# Fitting an antibody to the Ras-associating domain of Grb14

On the Ras-associating domain of mouse growth factor receptor-bound protein 14 (Grb14), a helix, the loop after it and a neighboring strand form a patch of hydrophobic side chains interspersed with charges. An antibody Fv was designed to cover this surface. All structures and outcomes here were predicted by a model, and none was measured experimentally.

Target sequence: KKQVIKVYSEDETSRALEVPSDITARDVCQLLILKNHYVDDNSWTLFEHLSHIGLERTVEDHELPTEVLSHWGVEEDNKLYLRKNYA

Starting antibody: VH: EVQLVESGGGLVQPGRSLRLSCTASGFTFRDYQMSWVRQAPGKGLEWVAEIIRLPLYHHTEYAESVKGRFTISRDDSKSIVYLQMNSLRTEDTALYYCTREQRKLNEKSGRYDSFMDVWGKGTTVTVSS VL: DIQMTQSPSSVSASVGDRVTITCRASQSVGAYLNWYQQKPGKAPKLLIYAASTLQSGVPSRFSGSGSGTDFTLTISSLQPEDFASYFCQQIYSWIYTFGGGTKVEME

Co-folded model of the target and the binder:
């Protein structure tokens, strides 16, 4: 029912979060914003970094980070990042 | 008047369980994070657990010394926060305070400051053979 | 966990004295450092948050300074009601920690 996800910051520090398995990417962002003392100006997003192929993509608000992680291969060094998305 | 009133403390044997309650009044309870902080006799303060307000789900955090044994929960309709304490040990003997966490925007830093601005009087838990 | 080391553990002082209490964090906490006062038999009371900001209603003889790892609480002229224990608290990490406390007592 609960699942652990690891989310990185820009400085490569990370936090392991025990969250509901159906948590949305939006809610993960809101938790991290709150706990890291950030102001929520709607610019914070999760990014999936696929290290084995050198690609990044935005994880959309409705996606489940737990499902994103479930597609990662065993030897892949993939990461989720919380980043400010400057527009 | 903003108030927090703890109850449920008592004398119990090691290995037993106890449930503490904290009843809040005088403010919109559902808008605040809440914590439990304990103080062993003659000792300092130790943060125990935190539970986060809605609309975010009620995320919880625990001190390592209690993780896996204690569970914090809340009932926003009754304005109560709970601490379920299982597998109690003699080192859990303390006065348990309920606290409200306040946040203020710090315009210089562009971030929020956080602090425990309201405390109850505490409820005493004694774990002894 | 971030360890908070408070010193001294106690100080004997007289009314009118300048009292300085220090708090050191095992790693940087930025300015996320609070100070609380606790009188015997009472719950703690917030004095200072964000290292240096006085809570409403706290006398101006209390001041806080520091950032990163080293913090100081100063009482510029001790009053009879200031004999109490003082605790720092970091709220930078998700696991909050308090210093061990400093008891200020009458000489």
């Amino acid at each position: 029912k609960k699942q652990v996800i690891k989310v990185y910051s820009e400085d490569e520090t990370s936090r392991a979060l025990e969250v509901p398995s159906d948590i949305t990417a939006r809610d993960v962002c809101q938790l991290l914003i709150l706990k890291n003392h950030y102001v929520d100006d709607n610019s914070w997003t999760l990014f999936e970094h696929l290290s084995h192929i050198g690609l990044e993509r935005t994880v959309e608000d409705h996606e489940l980070p737990t499902e994103v992680l479930s597609h990662w291969g065993v030897e892949e060094d993939n990461k989720l990042y919380l980043r400010k998305n400057y527009a | 008047e903003v108030q927090l009133v703890e109850s449920g403390g008592g004398l119990v044997q090691p290995g037993r369980s106890l449930r503490l309650s904290c009843t809040a009044s005088g403010f919109t309870f559902r808008d605040y994070q809440m914590s439990w902080v304990r103080q062993a006799p003659g000792k300092g303060l130790e943060w125990v657990a935190e539970i986060i307000r809605l609309p975010l789900y009620h995320h919880t955090e625990y001190a390592e010394s209690v993780k896996g044994r204690f569970t914090i929960s809340r009932d926003d309709s009754k304005s109560i926060v709970y601490l379920q304490m299982n597998s109690l040990r003699t080192e859990d003997t303390a006065l348990y305070y309920c606290t409200r966490e306040q946040r203020k925007l710090n315009e210089k830093s562009g971030r929020y400051d956080s602090f425990m601005d309201v405390w109850g009087k505490g409820t005493t838990v004694t774990v002894s053979s | 966990d971030i360890q908070m080391t408070q010193s001294p553990s106690s100080v004997s002082a007289s009314v009118g004295d300048r009292v300085t209490i220090t708090c050191r964090a095992s790693q940087s906490v930025g300015a996320y450092l609070n100070w609380y006062q606790q009188k015997p038999g009472k719950a703690p009371k917030l004095l200072i948050y964000a290292a240096s900001t006085l809570q409403s209603g706290v006398p101006s003889r209390f001041s806080g300074s520091g950032s990163g790892t080293d913090f100081t609480l100063t009482i510029s002229s001790l009053q009879p009601e200031d004999f109490a224990s003082y605790f720092c608290q970091q709220i930078y990490s998700w696991i909050y920690t308090f210093g061990g406390g400093t008891k200020v007592e009458m000489e």

Numbering is sequential along each chain. Initially, heavy-chain CDR-H2 lay against the target helix from D27 to K35, while CDR-H3 met the loop from H37 to V39. Light-chain CDR-L3 reached across to target R15 and L17 on the strand. Each variant was built on the current lead, the best design so far, and compared with it.

## Heavy-chain E50R

For the heavy-chain E50R variant, predicted binding deteriorated. E50 had formed a salt bridge with target K35, whereas arginine could not be placed reliably. Facing lysine with another positive charge was probably unfavorable, and glutamate stayed.

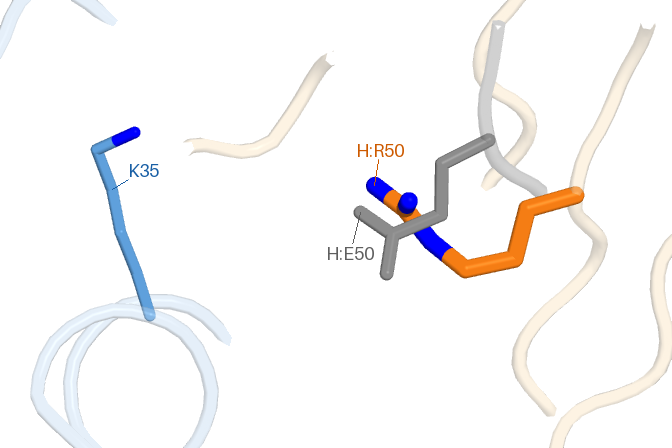
Heavy-chain E50R beside target K35, with the old side chain gray, the new one orange and the target blue. Here and below, any dashes link polar atoms that lie close in one sampled model; only those that persist from model to model count as bonds in the text.

## Heavy-chain L56E/Y112V

When heavy-chain L56E/Y112V was modeled, the complex was stabilized. E56 gave up leucine's contacts with target Q30 and L31 but added a backbone hydrogen bond to D27, while heavy-chain L54 settled against all three. V112 preserved tyrosine's contacts with target H37 and V39, adding packing and another hydrogen bond at H37. Either replacement could have helped, and both entered the current lead.

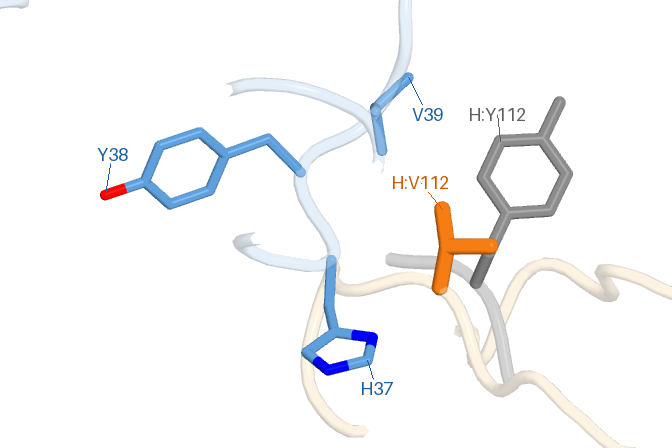
Heavy-chain Y112V with target H37, Y38 and V39.

## Heavy-chain E56Q/light-chain W94L

Predicted engagement of the target by the heavy-chain E56Q/light-chain W94L variant intensified. Glutamine still touched target D27, without a like charge. Leucine kept only target L17 and K35 from tryptophan's wider footprint, while light-chain Y92 gained a backbone hydrogen bond to target R15. Charge relief, a better fit or both may explain the gain, and the pair was carried forward.

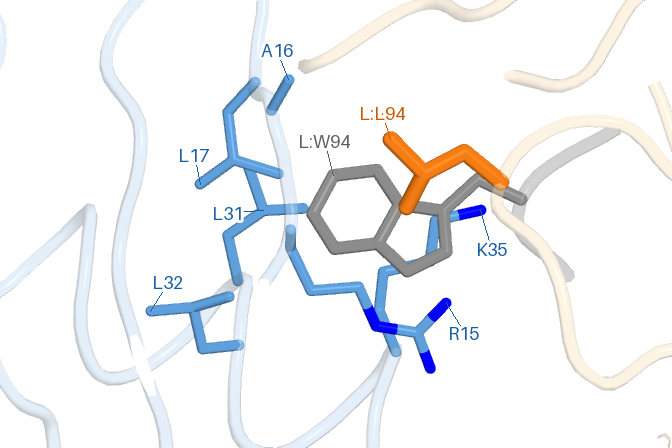
Light-chain W94L among target R15, L17, L31, L32 and K35.

## Heavy-chain R103W/light-chain I91N

For heavy-chain R103W/light-chain I91N, binding was predicted to weaken. Tryptophan rested on target L34 as arginine had. Asparagine kept the backbone hydrogen bond to target H37 but lost isoleucine's packing there. The two effects could not be separated, and neither replacement was kept.

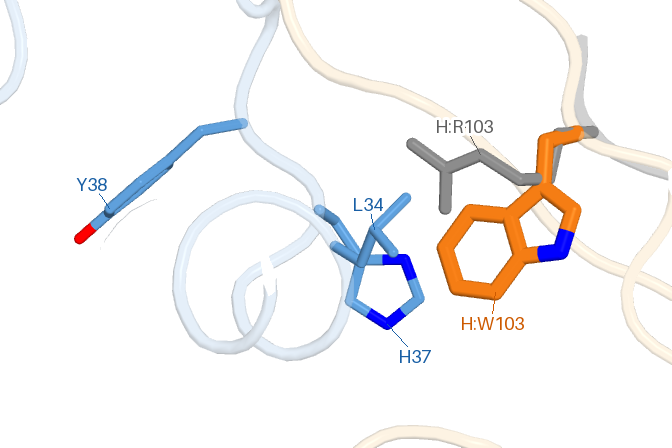
Heavy-chain R103W with target L34, H37 and Y38.

## Light-chain I91M

When light-chain I91M was modeled, the complex was essentially unaffected. Packing against target H37 disappeared, but the backbone hydrogen bond survived, and heavy-chain I52 picked up contact with target L34. The current lead retained isoleucine.

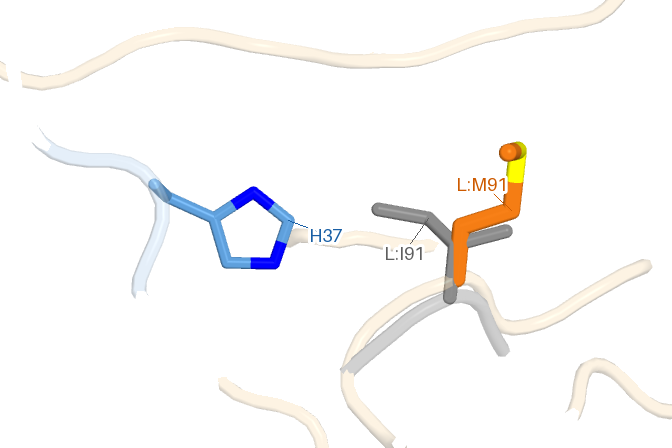
Light-chain I91M beside target H37.

## Heavy-chain R111K/light-chain I91M

Computed engagement by the heavy-chain R111K/light-chain I91M variant waned. Lysine still touched target Y38 but lost arginine's contact with H37 and its hydrogen bond to the N36 backbone. Since I91M alone was neutral, lysine or the combination probably caused the decline. The pair was dropped.

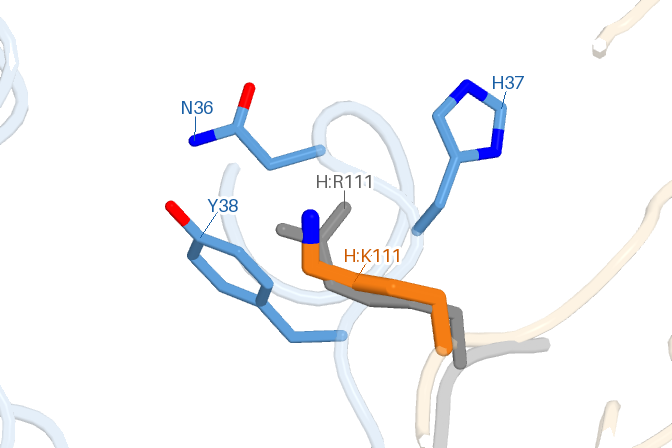
Heavy-chain R111K with target N36, H37 and Y38.

## Light-chain S93E/L94D

For light-chain S93E/L94D, predicted binding deteriorated. E93 lost serine's faint contact with target R15, and D94 exchanged packing against target L17 and K35 for a salt bridge to K35. That lysine also paired with heavy-chain E61 and abandoned heavy-chain E50. The new charge pairs apparently could not repay these losses, so the current lead stood.

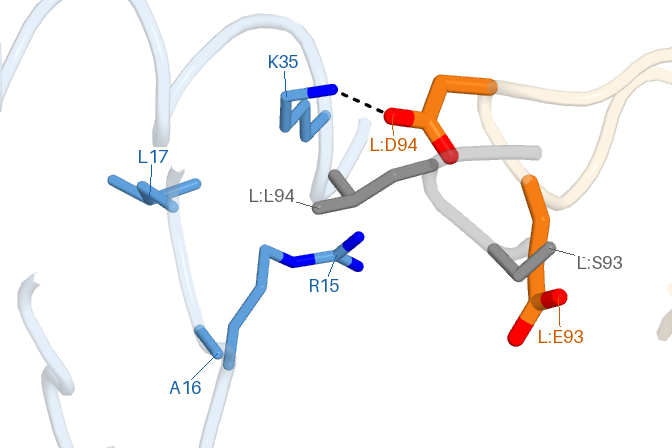
Light-chain S93E/L94D with target R15, A16, L17 and K35.

## Light-chain G30R

When light-chain G30R was modeled, the complex was slightly stabilized. Glycine had made no lasting contact, whereas the long, positive arginine reached target D11. This added salt bridge plausibly explains the small gain, and R30 joined the current lead.

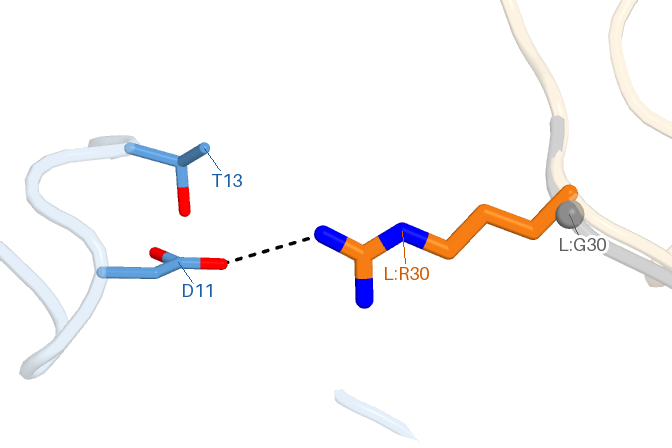
Light-chain G30R with target D11 and T13.

## Heavy-chain R111I

Predicted engagement by the heavy-chain R111I variant persisted about unchanged. Arginine had leaned on target Y38, while isoleucine only grazed H37, suggesting that the Y38 contact contributed little here. Arginine stayed.

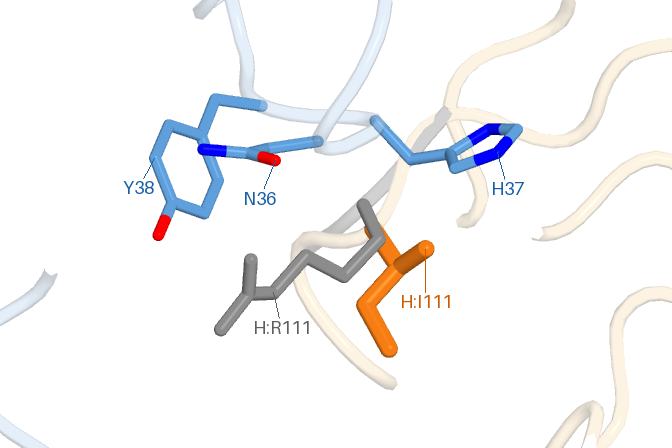
Heavy-chain R111I with target N36, H37 and Y38.

## Light-chain I91T

For light-chain I91T, binding was expected to worsen. The backbone hydrogen bond to target H37 remained, and light-chain L94 even gained one to target K35, so the contacts do not explain the decline. Threonine was not retained.

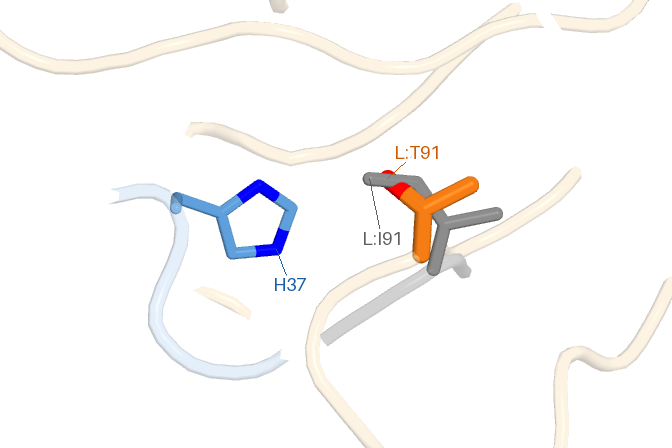
Light-chain I91T beside target H37.

## Heavy-chain Q33Y/Y57M

When heavy-chain Q33Y/Y57M was modeled, the complex was strongly destabilized. Where glutamine had brushed target L34, Y33 packed against it and hydrogen-bonded to target D40. M57 lost tyrosine's contacts with target P20, I23 and D27, making a backbone hydrogen bond to Q30 instead. The antibody shifted, and the salt bridge from heavy-chain E50 to target K35 broke. These losses probably outweighed the new contacts, and the pair was discarded.

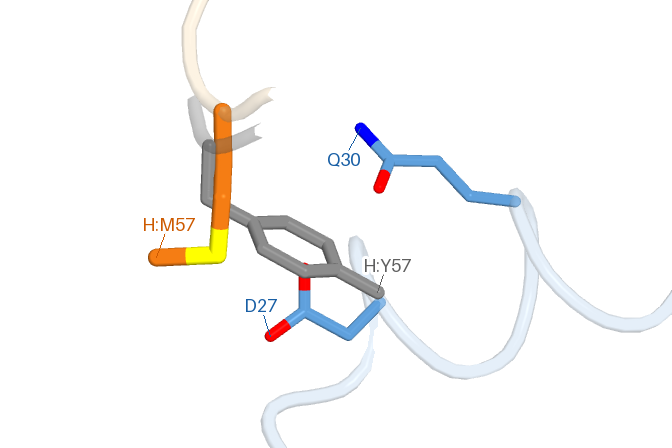
Heavy-chain Y57M near target D27 and Q30, with the old binder laid onto the new pose.

## Heavy-chain L54I/V112T

Modeled engagement by the heavy-chain L54I/V112T variant held roughly steady. I54 still covered target D27, Q30 and L31, and T112 reproduced valine's contacts with target H37 and V39. Similarly sized side chains seemed acceptable, but the current lead did not change.

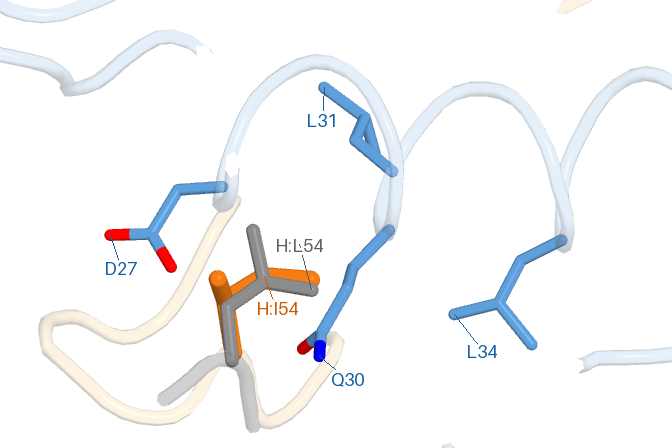
Heavy-chain L54I with target D27, Q30, L31 and L34.

## Heavy-chain Q56S/light-chain I91M

For heavy-chain Q56S/light-chain I91M, predicted binding improved. Serine kept the backbone hydrogen bond to target D27 and traded glutamine's packing for a second hydrogen bond, a natural role for a hydroxyl beside a carboxylate. M91 preserved the backbone bond to target H37, and heavy-chain P55 gained contact with target R26. Methionine's neutrality in an earlier lead points toward serine, though a joint effect remains possible. Both were carried forward.

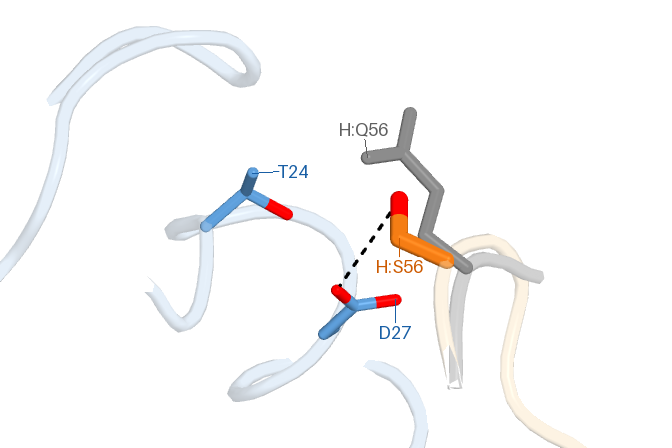
Heavy-chain Q56S with target T24 and D27.

## Heavy-chain P55N/light-chain L94Y

When heavy-chain P55N/light-chain L94Y was modeled, the complex was greatly destabilized. Asparagine made a backbone hydrogen bond to target D27 but lost proline's packing against D27 and Q30. Tyrosine bonded to the target A16 backbone while giving up leucine's contacts with R15 and L17. Hydrogen bonds appeared to be poor compensation for the lost packing, and neither replacement was kept.

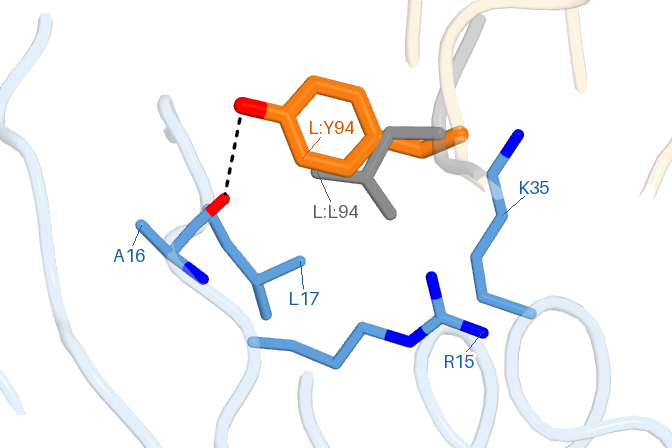
Light-chain L94Y with target R15, A16, L17 and K35.

## Heavy-chain R103F/light-chain S93E

Predicted engagement by the heavy-chain R103F/light-chain S93E variant waned. Phenylalanine still touched target L34 but could not supply arginine's hydrogen bonds to the L34 and Y38 backbones. E93 turned a glancing contact with target R15 into a salt bridge, while light-chain R30 lost its bridge to target D11. The exchange seemed unfavorable overall, and the current lead stood.

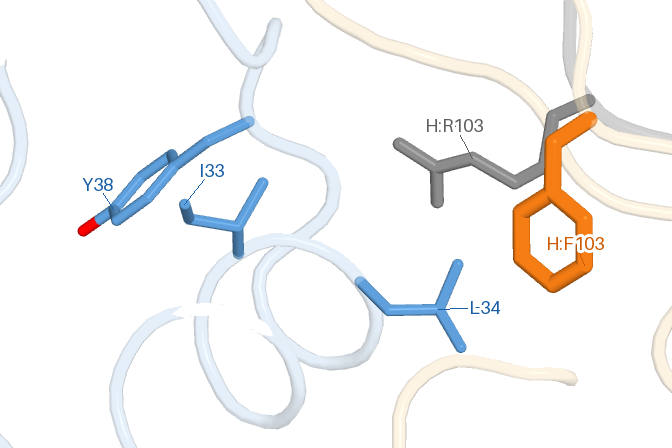
Heavy-chain R103F with target I33, L34 and Y38.

## Heavy-chain Q33F/P55K

For heavy-chain Q33F/P55K, computed binding deteriorated. Phenylalanine contacted target L34 as glutamine had, while lysine replaced proline's packing against target D27 and Q30 with backbone hydrogen bonds. Heavy-chain L54 lost target Q30 and L31, and heavy-chain E50 lost its salt bridge, suggesting a poorer fit along the helix. The pair was dropped.

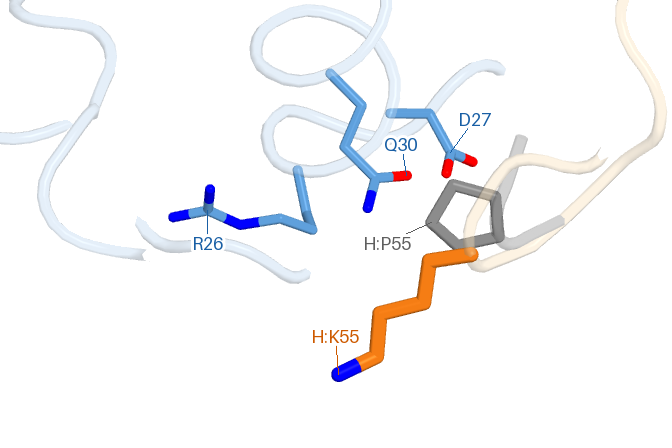
Heavy-chain P55K with target R26, D27 and Q30.

## Heavy-chain S56E

When heavy-chain S56E was modeled, the complex was destabilized. Glutamate kept the backbone bond to target D27 but lost serine's additional hydrogen bond and brought two acids together. Its earlier success had come against leucine and alongside another replacement, so a preference for serine fits both results. Serine stayed.

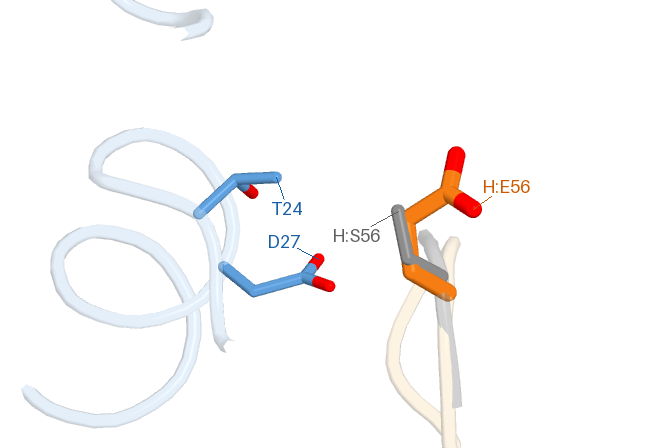
Heavy-chain S56E with target T24 and D27.

## Heavy-chain S56E/light-chain Y32F

Predicted engagement by the heavy-chain S56E/light-chain Y32F variant weakened. Glutamate again lacked serine's extra bond, and its charge sat close to target D27, probably repelling it. Phenylalanine preserved tyrosine's packing against target H37, but light-chain R30 lost its salt bridge to target D11. Neither replacement was adopted.

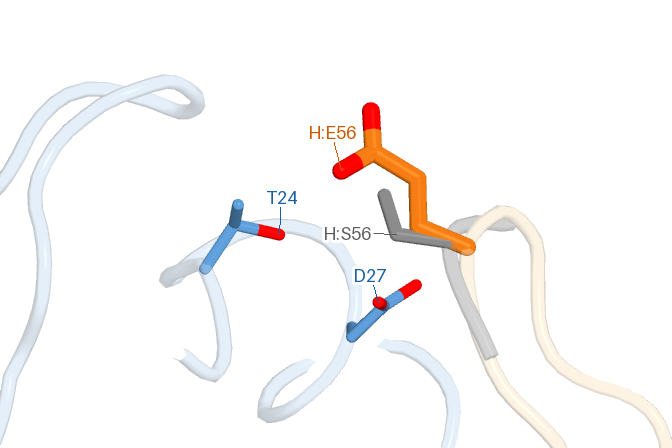
Heavy-chain S56E in the paired variant, with target T24 and D27.

## What this target wants from a binder

The best design combined heavy-chain L56S/Y112V with light-chain G30R/I91M/W94L. It was predicted to bind far better than the start, with a confidently modeled interface.

Final antibody: VH: EVQLVESGGGLVQPGRSLRLSCTASGFTFRDYQMSWVRQAPGKGLEWVAEIIRLPSYHHTEYAESVKGRFTISRDDSKSIVYLQMNSLRTEDTALYYCTREQRKLNEKSGRVDSFMDVWGKGTTVTVSS VL: DIQMTQSPSSVSASVGDRVTITCRASQSVRAYLNWYQQKPGKAPKLLIYAASTLQSGVPSRFSGSGSGTDFTLTISSLQPEDFASYFCQQMYSLIYTFGGGTKVEME

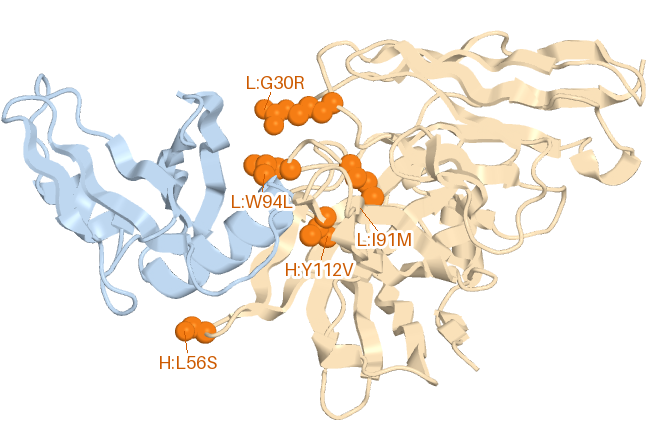
The final complex, with the target pale blue, the binder pale orange and side chains that differ from the start as orange spheres.

Along the target helix, the predictions favored an acid at heavy-chain 50 to pair with target K35, nonpolar packing from heavy-chain L54 and P55, and a small hydrogen-bond donor at heavy-chain 56 beside target D27. The aromatic heavy-chain Y57 covered target P20 and I23, while heavy-chain R103 donated hydrogen bonds to the target backbone.

Around target H37, the favored designs made backbone hydrogen bonds from a compact residue at heavy-chain 112 and a hydrophobic isoleucine or methionine at light-chain 91. They placed leucine at light-chain 94 against target L17 and K35, and gained slightly from arginine at light-chain 30 near target D11.

The predictions argued against arginine at heavy-chain 50, an acid in place of heavy-chain S56, and small polar residues at light-chain 91. Aromatics at heavy-chain 33 or 103, loss of heavy-chain P55, and aspartate or tyrosine at light-chain 94 also fared poorly, though they were tested only in pairs. Every variant that lost the salt bridge between heavy-chain E50 and target K35 was predicted to bind worse, whatever it gained elsewhere.